The target was an 8-oxo-dGTP diphosphatase from Coriobacteriia, possibly represented here by one domain. The site was a largely hydrophobic patch of strands and loops, bordered by a helix and the tail near the C-terminus.

Target sequence: MSDKNLHVAAAIIVRDGAVLAAQRSHGMKDGWELPGGKLEPGETSEDACRREIREELGLELGVLWPFTTVRHSYPEFGIEMDVFCAPVASDAEPQMLDHEALRWLGRDELLSVDWLPADLEVVRSLGLAWSDVFDSMHM

Starting binder, a nanobody: QVQLQESGGGLVEAGGSLRLSCLGSGLHSVSAKTGWFRQAPGKEREFVASISFQMDTMNYADSVKGRFTISRDNAKNTVYLQMSSLKPEDTAVYYCAGHSAIPEPVWGQGTQVTVSS

Structure prediction before any mutation:
Amino acid sequence: MSDKNLHVAAAIIVRDGAVLAAQRSHGMKDGWELPGGKLEPGETSEDACRREIREELGLELGVLWPFTTVRHSYPEFGIEMDVFCAPVASDAEPQMLDHEALRWLGRDELLSVDWLPADLEVVRSLGLAWSDVFDSMHM
Amino acid sequence: QVQLQESGGGLVEAGGSLRLSCLGSGLHSVSAKTGWFRQAPGKEREFVASISFQMDTMNYADSVKGRFTISRDNAKNTVYLQMSSLKPEDTAVYYCAGHSAIPEPVWGQGTQVTVSS
């Protein structure tokens, strides 16, 4: 059987020292993920990220900063996930248009939800790179 | 206040090279990711390359991988973008940006790069 690889874009959405986690409503139910989805033909990862976040959360993202790419093998397919850091305003209000639950997680809460395997790899990297994401030159 | 100043742009023939500089100045020193973005006429600003201050990790857009190299010189508070094997589609205004935990990064003024065929 030829391997099927899905190309996915996901966002580390950053607000006030916290990251948005989303609980899946179908597929791997009860698992938590960084919001995102599959690229469409001809779409860049950045464009896919913006489109998926608009569709799932009703948010318009500003500048996206590439963070990492994770490659993970599930039993029936492989995934290549391009992950972007996406800062949002303090008053950003994500809408729950596609997920069962949403949570904002601070640094000490990053492992407080049951992340899907590929997403856990990203979350562990985020914990190590916290200062690159949350420290800034805006002061 | 942090300020960023780009320099090094210009006109270059296809296949040529340029080095852009991003000089930082300001009242605060932060551990930050710094990056380059570009905007061609009629197009949205797009990511080119970034370098993490603390992790020394570099990221590149697929369109520039193998041709562009980002680096930094902490003593000069400067980030560089070495551009090689330039193509006409690299023509754009190049902006230096400092990563921020808020939606609007610190932007430089931009420097024009024009690649002729």

Residues are numbered sequentially along each chain, not by an antibody scheme. All structures and binding changes were computed from modelled interfaces, not measured.

In the starting design, the binder's Lys33, Phe37, Ala97 and His99 lay against the target's Trp65, while CDR2 formed hydrogen bonds to the target's Ser131 and Asp132. Each candidate was made from, and compared with, the best design so far, termed the incumbent. Below, mutated residues belong to the binder and their contact partners to the target.

The first candidate combined Ala32 to Asn in CDR1 with His99 to Trp and Pro105 to Glu in CDR3. Ala32 had touched Met137, His99 had touched Trp65 and Val133, and Pro105 had rested on Val63. The resulting binder was predicted to grip the target more firmly and became the incumbent. In a shifted pose, Trp99 contacted Val14, Trp65, Cys85, Ala86, Pro87 and Val133 and hydrogen-bonded to the Val133 backbone, while Asn32 and Glu105 had no steady partners. The larger indole plausibly filled a hydrophobic pocket, although the joint change did not isolate its contribution.

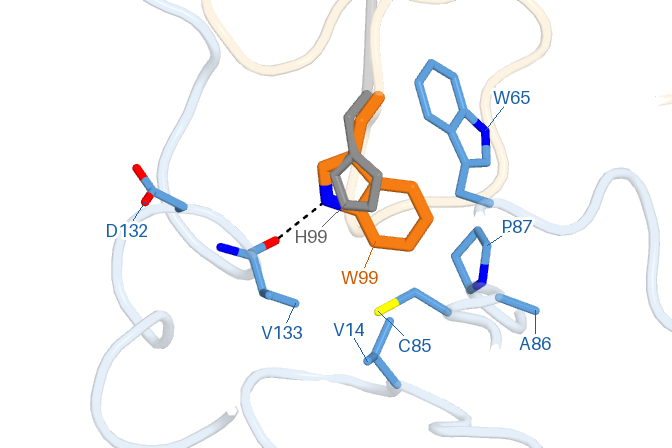
His99 to Trp near the target's Val14, Trp65, Cys85, Pro87 and Val133, with the old side chain gray, the new one orange and target residues blue. In every panel, a dashed line is a polar contact in that particular model; a bond that most other predictions lack is treated as absent in the text.

The next candidate paired Phe53 to Trp in CDR2 with Gly98 to Gln in CDR3. Phe53 had lain against Trp65, Phe67, Cys85, Asp132 and Val133, while Gly98 grazed Trp65. Binding was predicted to be far poorer. No reliable pose emerged, perhaps because one or both larger side chains crowded Trp65.

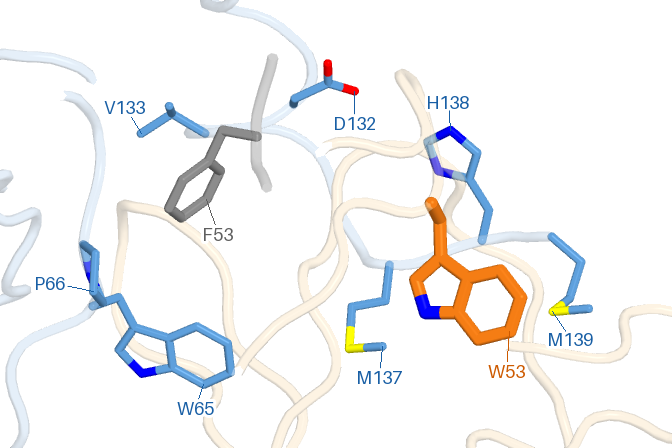
Phe53 to Trp, overlaid on the earlier pose, near the target's Trp65, Pro66, Asp132 and Val133.

Ser52 to Phe replaced a CDR2 residue that only brushed Phe67. The modelled interaction suffered. The new ring made marginal contact with Trp65, Phe67 and Asp132, while the binder's Phe53 lost Trp65, Phe67 and Cys85. The added bulk apparently dislodged a well-seated neighbor without replacing it.

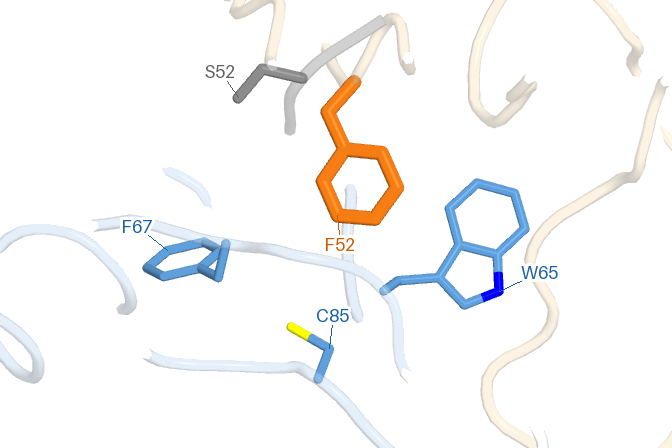
Ser52 to Phe beside the target's Trp65, Phe67 and Cys85.

Ile102 to Leu altered a CDR3 residue in light contact with Pro87. This mutation severely impaired predicted binding. Leucine touched Pro87 just as lightly, so the contacts did not explain the loss.

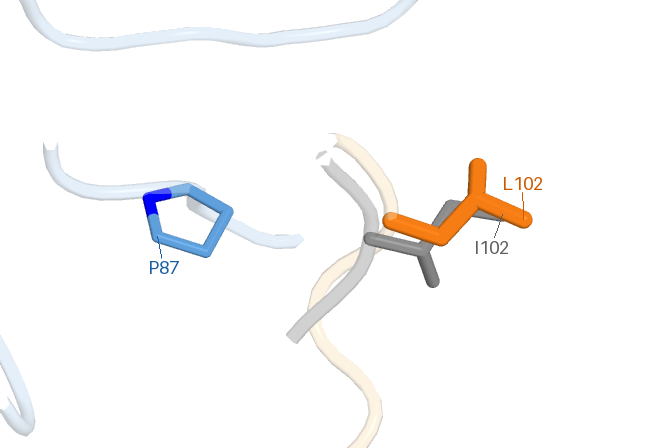
Ile102 to Leu beside the target's Pro87.

Phe53 to Asp put a carboxylate in place of the ring lying among Trp65, Phe67, Cys85, Asp132 and Val133. The binder was then expected to hold on more loosely than the incumbent. Asp53 found no steady partner, the pose moved, and the binder's Lys33 lost its hydrogen bond to the Asp132 backbone. Hydrophobic contact had probably been surrendered without compensation, and a negative charge may have been unwelcome near Asp132.

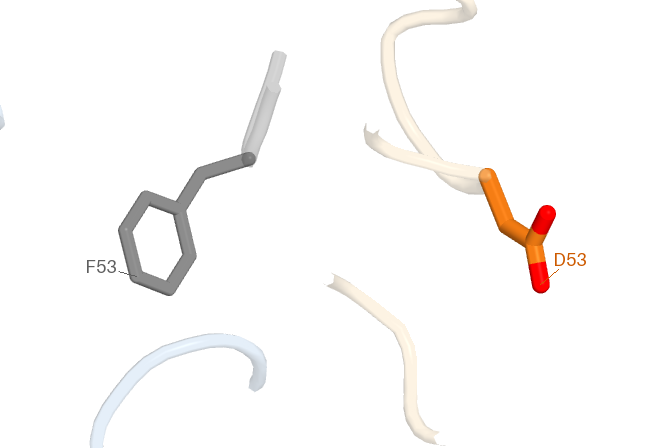
Phe53 to Asp, with the old binder overlaid on the new pose and no target residue close enough to draw.

Ser31 to Thr added a methyl group to a CDR1 residue with no stable target contact. It left predicted affinity lower. Thr31 also lacked a partner, and the interface offered no explanation.

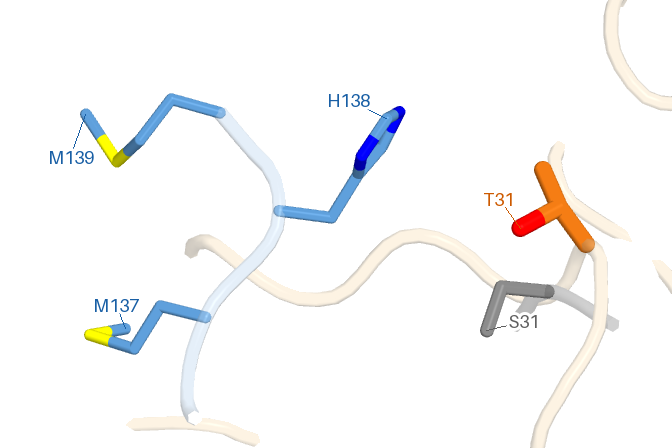
Ser31 to Thr with the target's Met137, His138 and Met139.

Another candidate combined Gly35 to Arg, Ser50 to Asp and Phe53 to Gly. Gly35 in CDR1 had skimmed Trp65, Ser50 in CDR2 had rested on it, and Phe53 had covered it and the surrounding patch. This binder was predicted to grip far less firmly, and it could not be placed with confidence. Charges beside Trp65 and removal of the ring were both plausible causes.

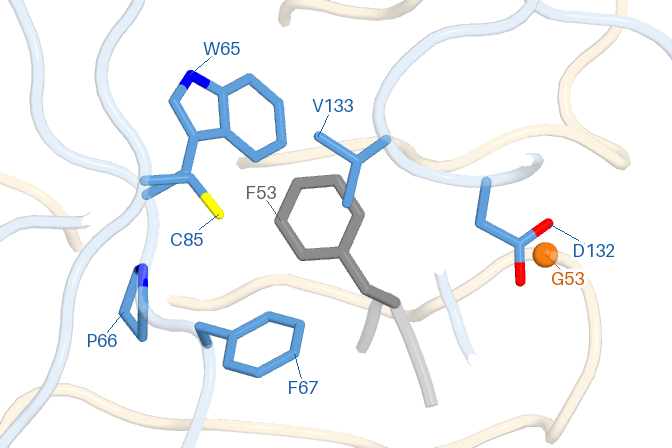
Phe53 to Gly, overlaid on the earlier pose, near the target's Trp65, Phe67, Cys85, Asp132 and Val133.

His28 to Trp, Trp99 to Val and Ala101 to Tyr were made together. His28 in CDR1 had no regular partner, Trp99 occupied the pocket between Trp65, Pro87 and Val133, and Ala101 in CDR3 touched Phe134. Computed binding was much poorer, with no dependable pose. Valine could neither span the pocket nor supply the indole's hydrogen bond, though the added aromatic residues may also have interfered.

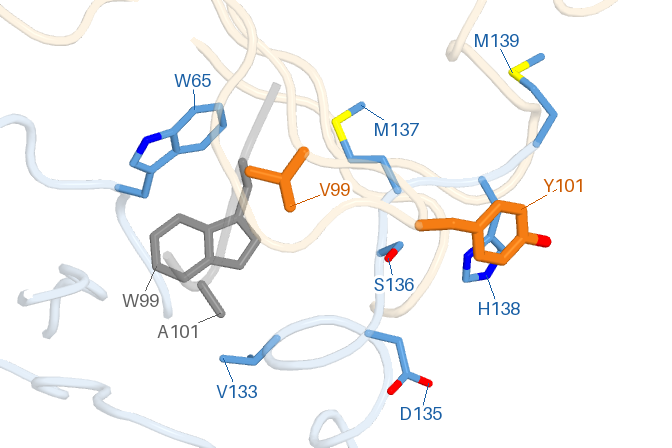
Trp99 to Val and Ala101 to Tyr, overlaid on the earlier pose, near the target's Trp65, Val133 and Asp135 to Met139.

Val30 to Ser made a CDR1 position polar where there had been no lasting target contact. The predicted interaction benefited, and this candidate became the incumbent. Ser30 made no steady contact either, so any effect was presumably indirect, perhaps through loop shape or solvent exposure.

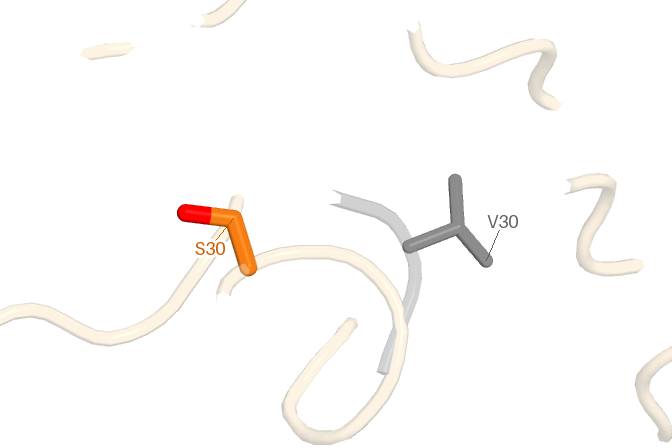
Val30 to Ser, with the old binder overlaid on the new pose and no target residue within drawing range.

Ser50 to Arg lengthened and charged a side chain resting on Trp65. The mutation greatly impaired predicted binding, and no credible pose was found. Arginine was probably too large or too costly to bury there.

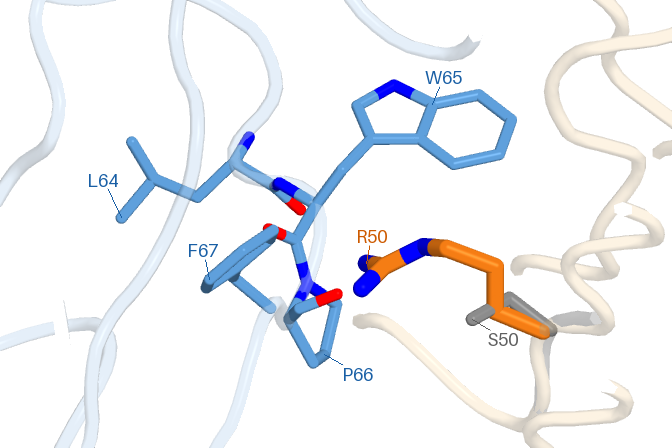
Ser50 to Arg, overlaid on the earlier pose, near the target's Leu64, Trp65, Pro66 and Phe67.

Lys33 to Ile in CDR1 was paired with Phe53 to Ala. Lys33 by then only grazed Trp65, whereas Phe53 still contacted Trp65, Phe67, Cys85, Asp132 and Val133. The binder was predicted to hold on more tightly and replaced the incumbent. In a shifted pose, Ile33 lay against Trp65, Asp132 and Val133, and Ala53 scarcely reached Asp132. The binder's Asn32 gained hydrogen bonds to the backbones of Ser131 and Asp135. Isoleucine appeared to take over part of the ring's hydrophobic role, with alanine making room, although neither mutation was tested alone.

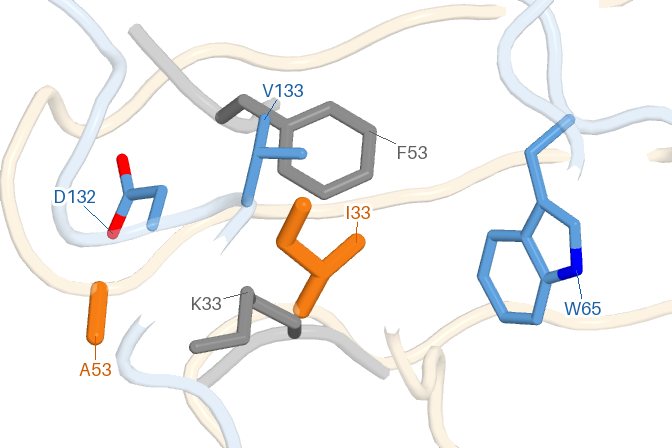
Lys33 to Ile and Phe53 to Ala, with the old binder overlaid on the new pose, near the target's Trp65, Asp132 and Val133.

The following candidate carried Leu27 to Lys, Ser52 to Val and Ala53 to Met. Leu27 in CDR1 had no steady partner, Ser52 hydrogen-bonded to Asp132, and Ala53 just reached that residue. Predicted affinity fell sharply. The pose moved, Val52 met Phe67, and Lys27 and Met53 made no stable contact. Both Ser52's hydrogen bond and those of the binder's Asn32 were gone, suggesting that polar anchoring to the helix had been disrupted.

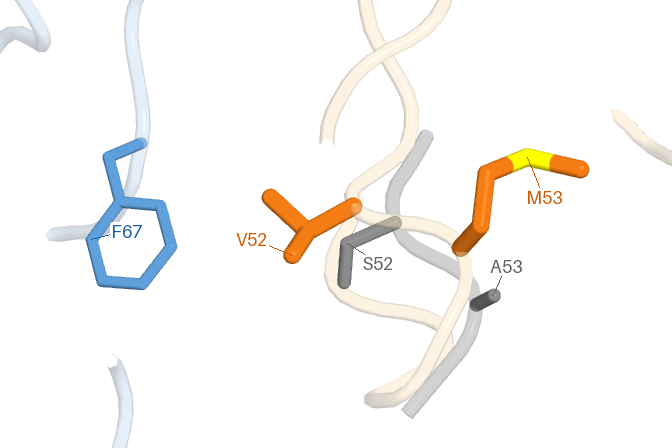
Ser52 to Val and Ala53 to Met, with the old binder overlaid on the new pose, near the target's Phe67.

Ser52 to Thr was combined with Ile102 to Phe. Ser52 had bonded to Asp132, and Ile102 had come to rest on His138. The modelled binder gripped much less firmly. Thr52 kept the hydrogen bond, but Phe102 contacted Asp16 instead, and the binder's Met55 and Pro103 lost Leu128 and Pro87, respectively. Together with the leucine result, this suggested a shape preference at position 102, although Thr52 could have contributed.

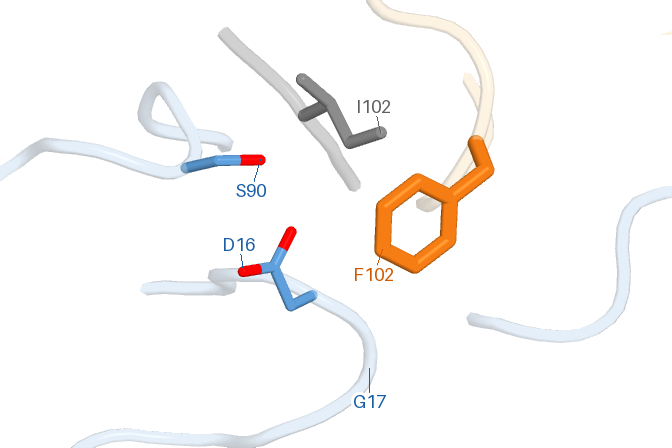
Ile102 to Phe, with the old binder overlaid on the new pose, near the target's Asp16, Gly17 and Ser90.

Ser50 to Lys changed the small residue lying against Trp65. Binding was expected to be far poorer. Lys50 kept that contact and hydrogen-bonded to the Pro66 backbone, but the binder's Asn32 lost its hydrogen bonds and its His28 left Met139. As with arginine, a long charged chain seemed to fit badly, here at the expense of CDR1.

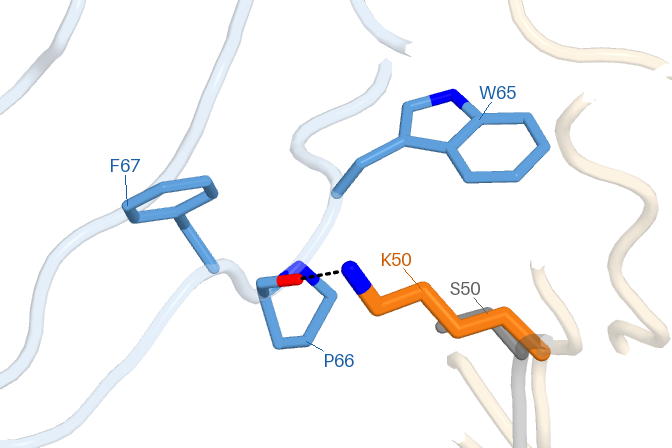
Ser50 to Lys beside the target's Trp65, Pro66 and Phe67.

Trp99 to Asp replaced the indole that contacted Val14, Trp65, Cys85 to Pro87 and Val133. The predicted interaction suffered heavily, and no trustworthy pose remained. A short carboxylate would leave this hydrophobic pocket unfilled and be costly to bury. This single mutation supported a central role for Trp99.

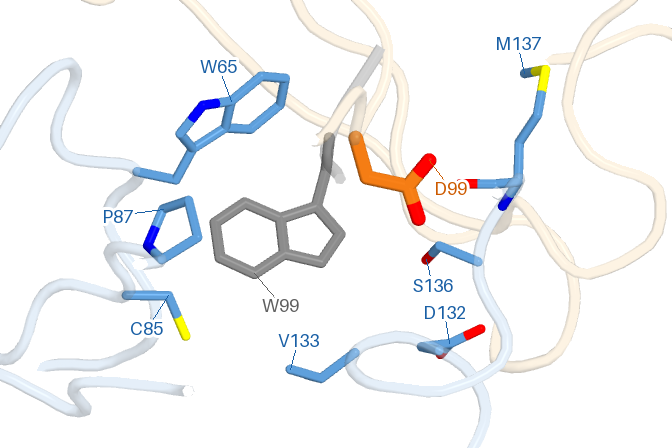
Trp99 to Asp, overlaid on the earlier pose, near the target's Trp65, Cys85, Pro87 and Val133.

Leu27 to Ile, His28 to Phe and Asn32 to Ile were introduced together in CDR1. Leu27 had no steady partner, His28 touched Met139, and Asn32 bonded to the Ser131 and Asp135 backbones while contacting Asp132 and Ser136. The set strongly impaired predicted binding. In an altered pose, Ile32 met Trp130 and Val133, Ile27 and Phe28 lacked partners, and the binder's Ser52 lost its bond to Asp132. The new hydrophobic contacts apparently did not repay the lost hydrogen bonds.

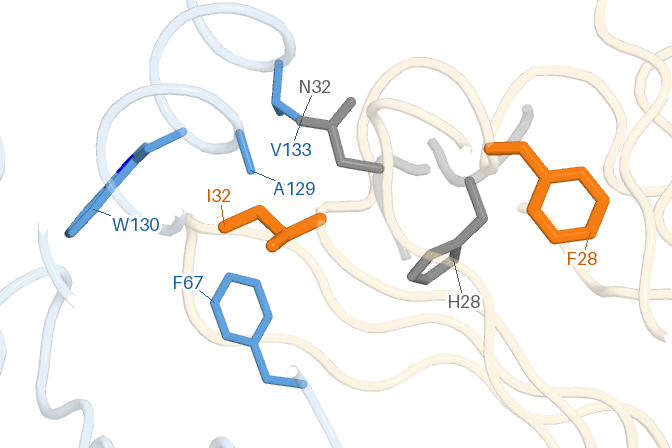
Asn32 to Ile and His28 to Phe, with the old binder overlaid on the new pose, near the target's Phe67, Ala129, Trp130 and Val133.

The best design overall carried Val30 to Ser, Ala32 to Asn, Lys33 to Ile, Phe53 to Ala, His99 to Trp and Pro105 to Glu. It was predicted to bind far better than the starting design, with a confidently modelled interface.

Final sequence: QVQLQESGGGLVEAGGSLRLSCLGSGLHSSSNITGWFRQAPGKEREFVASISAQMDTMNYADSVKGRFTISRDNAKNTVYLQMSSLKPEDTAVYYCAGWSAIPEEVWGQGTQVTVSS

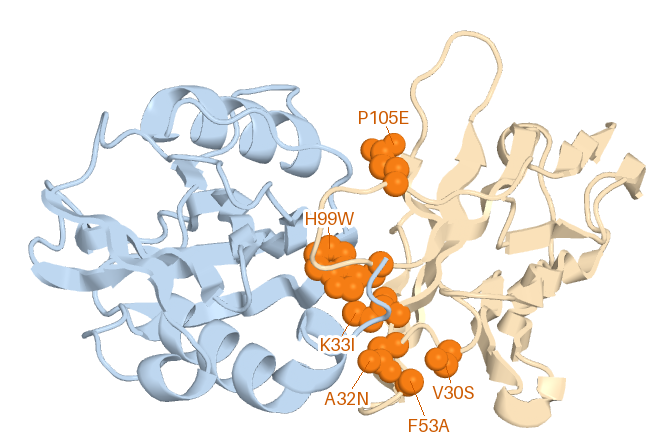
The final complex, with the target pale blue, the binder pale orange and side chains that differ from the start as orange spheres.

The predictions favored a hydrophobic center with a polar rim. At the center, they favored tryptophan at binder position 99, filling the target's pocket of Val14, Trp65, Cys85 to Pro87 and Val133, and isoleucine at 33 paired with alanine at 53. The binder's Phe37, Phe47 and Trp107 covered the target's Val63, Trp65 and Pro66, and its Pro103 covered Pro87 to Ala89, although these positions were never varied. At the rim, the model favored asparagine at binder position 32, bonding to the target's backbone, and serine at 52, which joined the backbone of the binder's Gln54 and Met55 in bonding to the target's Asp132.

The predictions argued against long or charged side chains at binder position 50, bulk at 52, aspartate at 53 or 99, and mutations that cost the hydrogen bonds along the helix. They also preferred Ser30, Ser31 and Ile102 in the binder, for reasons the contacts left unclear.